# Side-chain replacements in a minibinder against superoxide dismutase

The target is superoxide dismutase: MAKEYYKLPPLAYGYDELEPYISEEQLRLHHDKHHQSYVDNLNSIIKMVEKAREEGKDYDYKAATKAASFNAGGNVLHDYFWWEMMPAEKAGEEPVGELLEQIKKDFGSFERFKKEFSQVALTVEGSGWAALTYCGDTHRLSPIQIEKHNVNVYPDYPIIMVLDMWEHAYYIDYRNEKAKFVDGFWNIINWEELDKHFKKYL

The starting binder is: SEGDEGLTKEEKFDKLAFFFMISDQMSQYLSEEEIEKFKEDLSKLSLEEQKKIYKLIYNNGLSEELAKEIKAYVEEKANQ

A model of the two together, with the target as the first chain:
Amino acid sequence: MAKEYYKLPPLAYGYDELEPYISEEQLRLHHDKHHQSYVDNLNSIIKMVEKAREEGKDYDYKAATKAASFNAGGNVLHDYFWWEMMPAEKAGEEPVGELLEQIKKDFGSFERFKKEFSQVALTVEGSGWAALTYCGDTHRLSPIQIEKHNVNVYPDYPIIMVLDMWEHAYYIDYRNEKAKFVDGFWNIINWEELDKHFKKYL
Amino acid sequence: SEGDEGLTKEEKFDKLAFFFMISDQMSQYLSEEEIEKFKEDLSKLSLEEQKKIYKLIYNNGLSEELAKEIKAYVEEKANQ
């Protein structure tokens, strides 16, 4: 039986279908090069470890586990990022369903949530993500900042929504104007898919 | 940048791809100050040098030790 490895998932939309908020060039670079790179590097580490085990050899345990964590985080967070977006003409303006009700409960309104999440994204220092998590113990949504791909992640609190604040995510389209990137993101969110995702944790 | 003269559109796209793929990986081990300086230095290198650096990362797996070596190499090359 052949071993299974990670693969770059296809987009659910065409490369130009997030325009004008994410350009075709930006999406091709980000998905086909950046995300593919995390997949490739993760698989390379996995194969090196498998070979070492088969041969009874040591490997650099510290470096391998740290690099695997980074590339696995990069892979998974980009999966969420592509999955939660859709063409603007199809995207709703607001959350729906159970997610909307939870947002109202926790934040008071969608407008307040949007403001808070936008500020969490804009204040990411350096490379990282804004993410919305859900705590099943207290039944509460919380925005967090993930440093790089794998630091400050809550281990047992599912991620509901992400926004990539790495320079590679906005550089082509926006250069240093992060606020325009964040503002644009709100036009291309697949709220129905996020609600379906959120409901898995209720 | 000035290092893009004589490159095709495809080569410019590739150079930008390698720039981010390298700098993204290096951020595992570099502080925010260090990564900013590294990006400045890296941007001065040719596409061919960037390809070589990425290949080192991919083939060897990036460790703290290799990251220090790459940082020093890129700094040296940027100052030539």

All structures and binding outcomes here are computational predictions, not laboratory measurements.

## Met21 to Gln

Replacing Met21, in the binder's first helix, with Gln is predicted to weaken binding. Methionine rests against target Lys33 and Ser37, whereas glutamine keeps the Ser37 contact and hydrogen-bonds to the Lys33 backbone. That bond may not repay the cost of stripping water from an amide. Met21 stays.

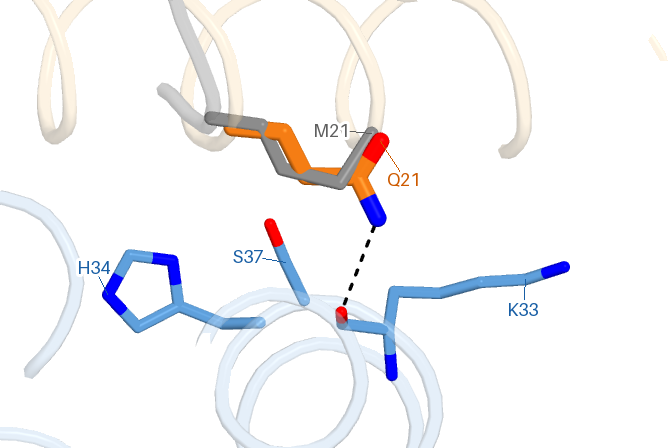
Met21 to Gln beside target Lys33, His34 and Ser37, with the old side chain gray, the new one orange and target residues blue. Only one of the repeated predictions is pictured each time, with dashes for its possible hydrogen bonds; the description keeps to bonds found in a majority of the models.

## Phe13 to Ile and Tyr58 to Arg

Together, Phe13 to Ile in the first helix and Tyr58 to Arg in the third are predicted to be strongly deleterious. Phenylalanine spans target Glu25, Arg28, Leu29 and Lys33, while isoleucine reaches only Leu29. Arginine forms a salt bridge with target Asp40 but loses tyrosine's packing and backbone hydrogen bond with target Ser44. Binder Ser27 also leaves target Trp166. Lost packing probably outweighs the new charge pair, though neither replacement can be blamed alone. Both are dropped.

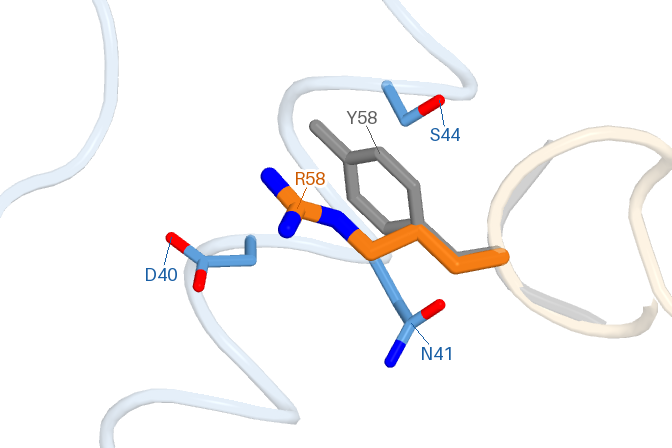
Tyr58 to Arg, with target Asp40, Asn41 and Ser44.

## Ser63 to Val

With Ser63 to Val, in a binder loop, the design is much less likely to bind, by the model. Serine only grazes target Ala63. Valine sits against it, but binder Tyr58 loses its backbone hydrogen bond with target Ser44, suggesting that the branched side chain disturbs the neighboring backbone. Serine is retained.

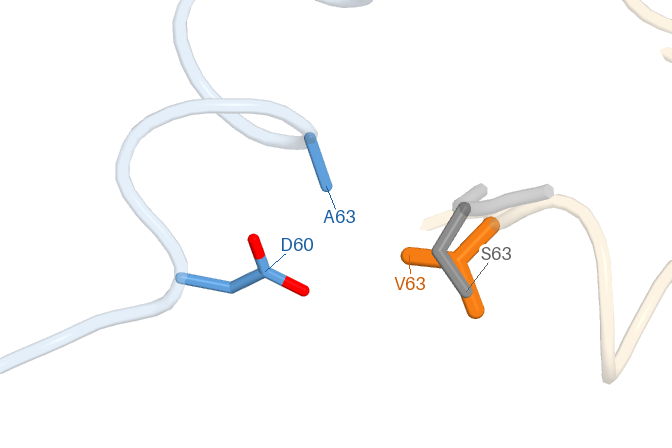
Ser63 to Val near target Asp60 and Ala63.

## Phe20 to Tyr

Phe20 to Tyr, in the first helix, is predicted to boost binding. Both rings lie against target His34, Glu167 and His168, and tyrosine gives up a contact with target Tyr171. A hydroxyl may suit these polar surroundings, but the contacts do not explain the gain. This variant becomes the best design so far.

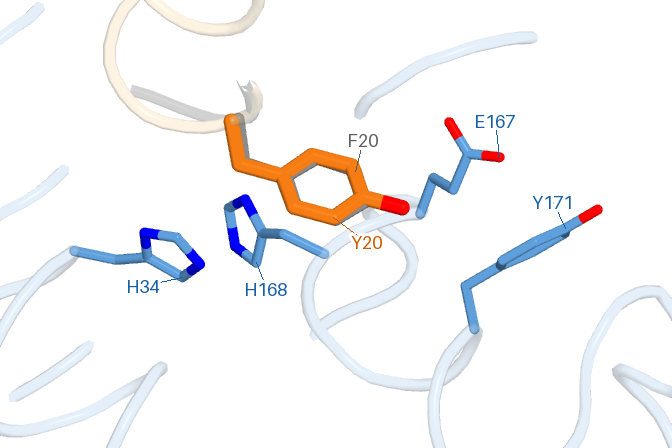
Phe20 to Tyr among target His34, Glu167, His168 and Tyr171.

## Tyr54 to Phe

In the third helix, Tyr54 to Phe is predicted to diminish binding sharply. Tyrosine hydrogen-bonds to target Ser37 and Asn41, while phenylalanine merely leans on Ser37. Although binder Asp24 gains a hydrogen bond to target His34, the missing hydroxyl appears to matter more, and Tyr54 stays.

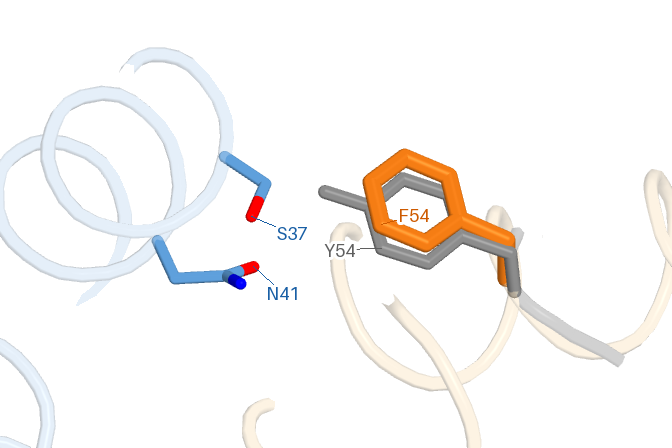
Tyr54 to Phe, with target Ser37 and Asn41.

## Gly61 to Ile

The loop replacement Gly61 to Ile is predicted to be beneficial. Glycine makes no lasting contact, whereas isoleucine settles against target Met48, Ala63 and Ala64. Covering this nonpolar patch probably extends the interface. Ile61 joins Tyr20 in the best design so far, despite a lost contact between binder Ser27 and target Lys148.

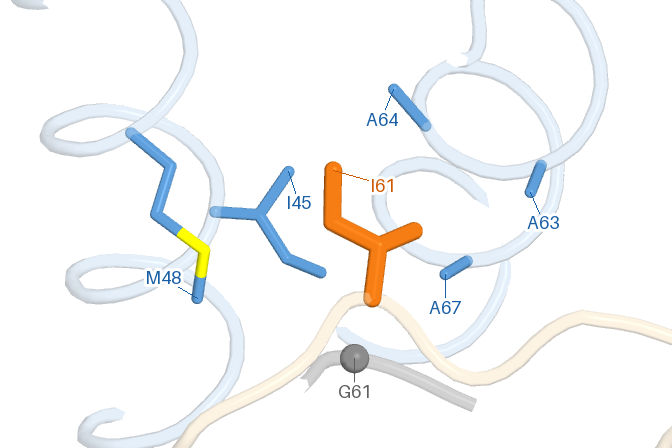
Gly61 to Ile beside target Ile45, Met48, Ala63, Ala64 and Ala67.

## Phe13 to His and Asp24 to Arg

Combining Phe13 to His with Asp24 to Arg, both in the first helix, is predicted to be very harmful. Beforehand, Phe13 covers target Arg28, Leu29 and Lys33, and Asp24 contacts target Trp166 and hydrogen-bonds to target His168. The variant cannot be placed reliably, so its contacts are unknown. A more polar ring at 13, a longer, oppositely charged side chain at 24, or both could be responsible. Neither is kept.

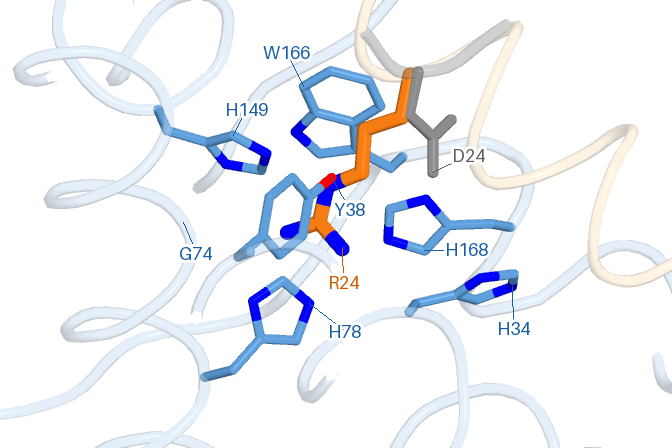
Asp24 to Arg, with the variant superimposed on the earlier design's pose, near target residues including His34, Tyr38, Trp166 and His168.

## Ala17 to Ser and Tyr54 to Lys

The model finds binding far less likely when Ala17 to Ser, in the first helix, accompanies Tyr54 to Lys. Serine preserves alanine's contact with target Lys33, but lysine finds no stable partner, forfeiting the hydrogen bonds to target Ser37 and Asn41. Binder Tyr58 also loses packing against target Ser44, and new contacts by binder Tyr20, Asp24 and Gln28 do not compensate. The earlier phenylalanine result makes position 54 the likelier cause, although Ser17 is not tested alone. Both are discarded.

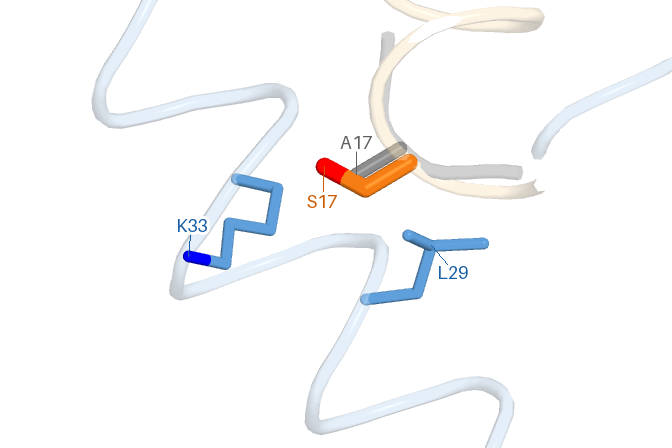
Ala17 to Ser, with target Leu29 and Lys33.

## Asn60 to Gln

Asn60 to Gln is predicted to be neutral. At this binder loop position either amide only brushes target Met48, so the extra length seems to offer nothing. Asn60 remains.

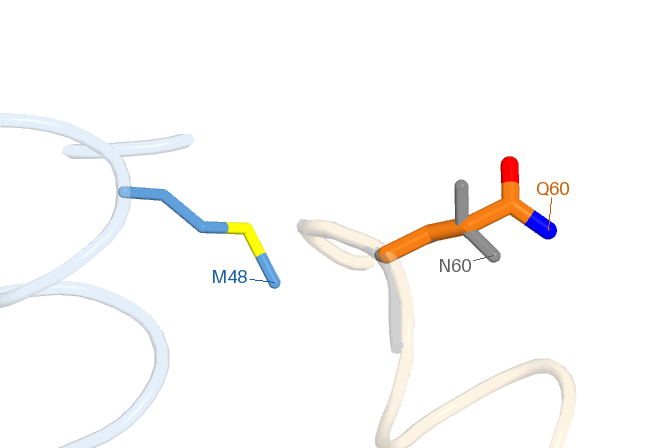
Asn60 to Gln near target Met48.

## Ser27 to Thr

In the first helix, Ser27 to Thr leaves predicted binding about the same. Both residues touch target Trp166, and threonine adds a backbone hydrogen bond with target Lys148. That bond apparently counts for little here, and the best design so far is unchanged.

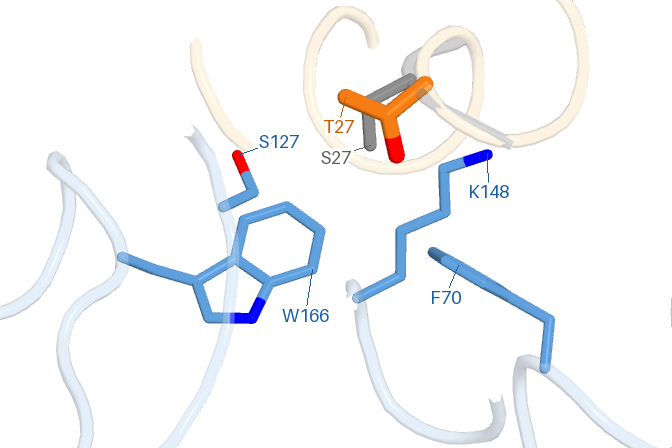
Ser27 to Thr among target Phe70, Ser127, Lys148 and Trp166.

## Met21 to Thr and Ile57 to His

Pairing Met21 to Thr with Ile57 to His is predicted to diminish binding. Threonine keeps the contact with target Ser37 but trades target Lys33 for His34. Position 57, in the third helix, scarcely reaches target Asn41 either way. Binder Asp24 gains a hydrogen bond to target His34, but binder Tyr54 loses its bonds to Ser37 and Asn41, and binder Tyr58 its packing against target Ser44. These indirect losses may explain the result, and either replacement could cause them. Neither is carried forward.

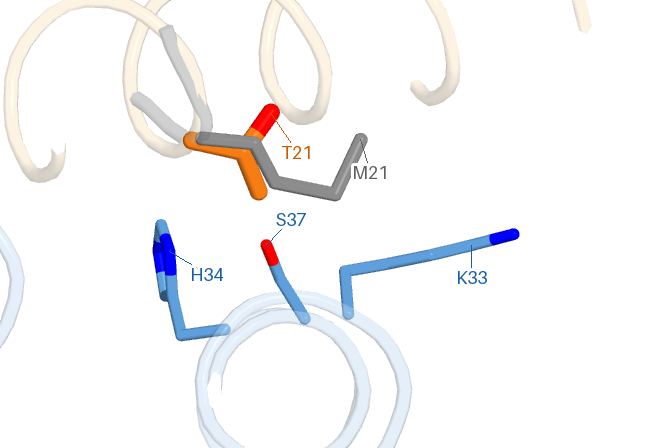
Met21 to Thr beside target Lys33, His34 and Ser37.

## Ser27 to Thr and Tyr58 to Leu

Ser27 to Thr combined with Tyr58 to Leu is predicted to strengthen binding. Threonine again touches target Trp166 and adds the backbone bond with target Lys148. Leucine retains tyrosine's contact with target Asp40 and backbone bond with target Ser44, while shifting its packing from Ser44 to target Asn41. Binder Tyr20 also gains a hydrogen bond to target Glu167. Because Thr27 alone is neutral in the same design, leucine appears to make the difference, perhaps through a closer fit and possibly in cooperation with threonine. Both enter the best design so far.

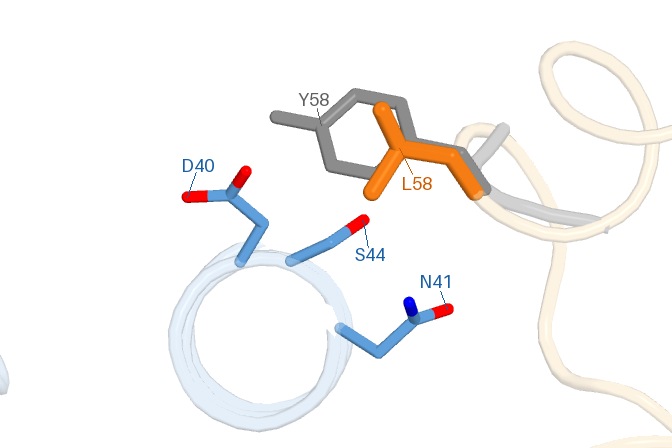
Tyr58 to Leu, with target Asp40, Asn41 and Ser44.

## Lys52 to Glu

The charge reversal Lys52 to Glu, in the third helix, is predicted to be harmless but no help. Neither side chain engages the target consistently, which probably explains the indifference. Lys52 stays.

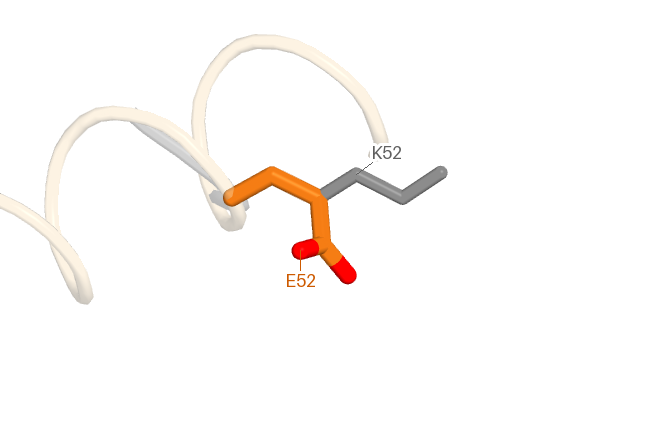
Lys52 to Glu, with no target residue close enough to show.

## Asp24 to Leu

Replacing binder Asp24 with Leu is predicted to be deleterious. Leucine fits against target His34, Trp166 and His168 but cannot reproduce aspartate's hydrogen bond to His168. Binder Tyr20 also loses its hold on target Glu167 while picking up target Leu29, and binder Leu16 parts from target Ile172. This histidine-lined site seems to prefer a small polar partner, and Asp24 is retained.

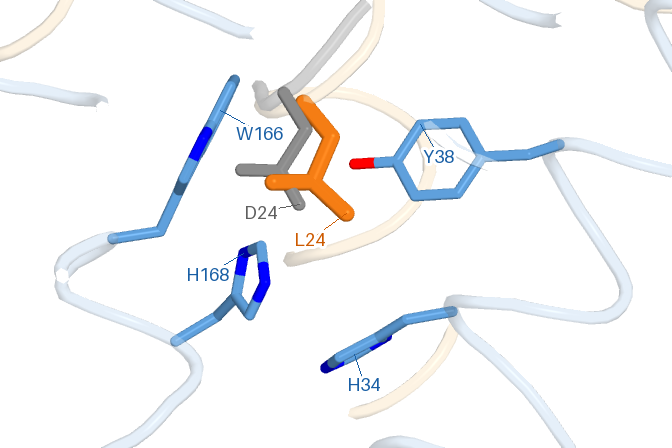
Asp24 to Leu among target His34, Tyr38, Trp166 and His168.

## Ser31 to Asn

By the model, the Ser31 to Asn variant is about as likely to bind as the best design so far. This binder loop position has no persistent target contact with either residue, and serine remains.

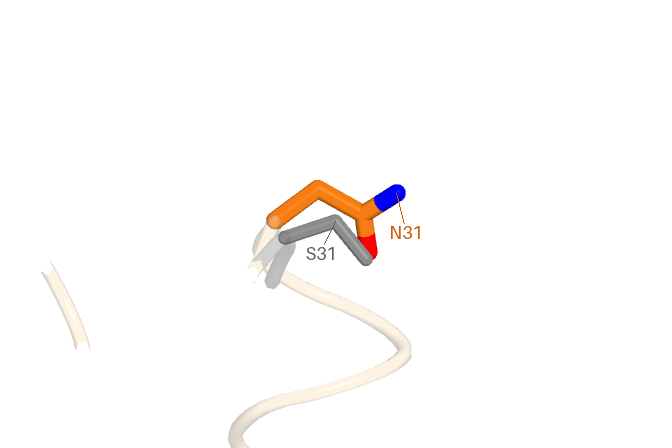
Ser31 to Asn, with no target residue near enough to draw.

## Glu76 to Lys

Glu76 to Lys, in the binder's fourth helix, is predicted to be neutral. Neither charge has a steady partner on the target, and the replacement is not adopted.

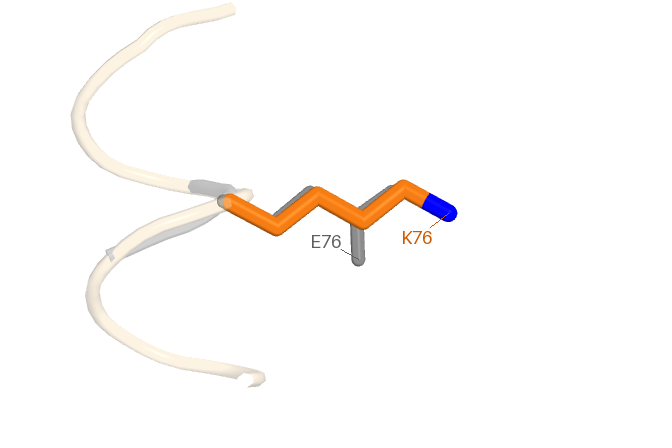
Glu76 to Lys, with no target residue in range.

## The final design and what the target favors

The best design overall carries Phe20 to Tyr, Ser27 to Thr, Tyr58 to Leu and Gly61 to Ile. By the model, it is far more likely to bind than the starting design, and its interface is predicted with confidence.

Its sequence is: SEGDEGLTKEEKFDKLAFFYMISDQMTQYLSEEEIEKFKEDLSKLSLEEQKKIYKLILNNILSEELAKEIKAYVEEKANQ

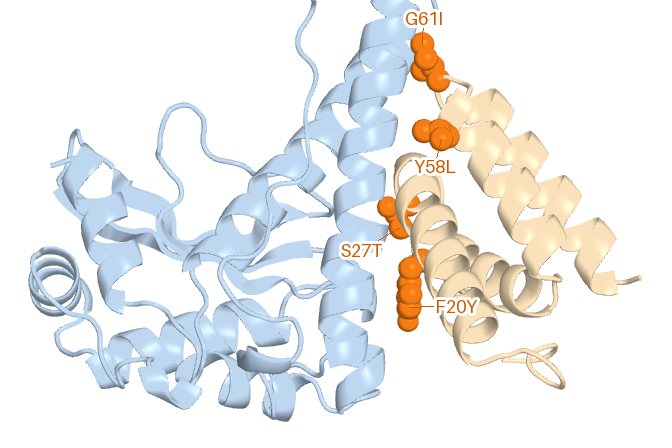
The final complex, with the target pale blue, the binder pale orange and side chains that differ from the start as orange spheres.

The predictions favor an interface carried by the binder's first helix, its third helix and the loop that follows. In the first helix, they prefer Tyr to Phe at 20, Met to Gln at 21, and a hydrogen-bonding Asp to Leu at 24, facing target His168. Phe13 covers the surface around target Leu29, though it is only ever replaced alongside another residue, and position 27 accepts Ser or Thr. Binder Leu16, Gln25, Gln28 and Tyr29 also make contacts, and binder Lys39 forms a salt bridge with target Glu167, but their importance is untested.

Further along the binder, the predictions favor a tyrosine hydroxyl at 54 for target Ser37 and Asn41, Leu at 58 in the company of Thr27, and a hydrophobic side chain such as Ile at 61 for target Met48, Ala63 and Ala64. The replacements tried at 31, 52, 60 and 76 make little predicted difference. What the predictions advise against is Val at 63 and any replacement that breaks the hydrogen bonds of binder Tyr54 or Asp24, even when it adds contacts elsewhere.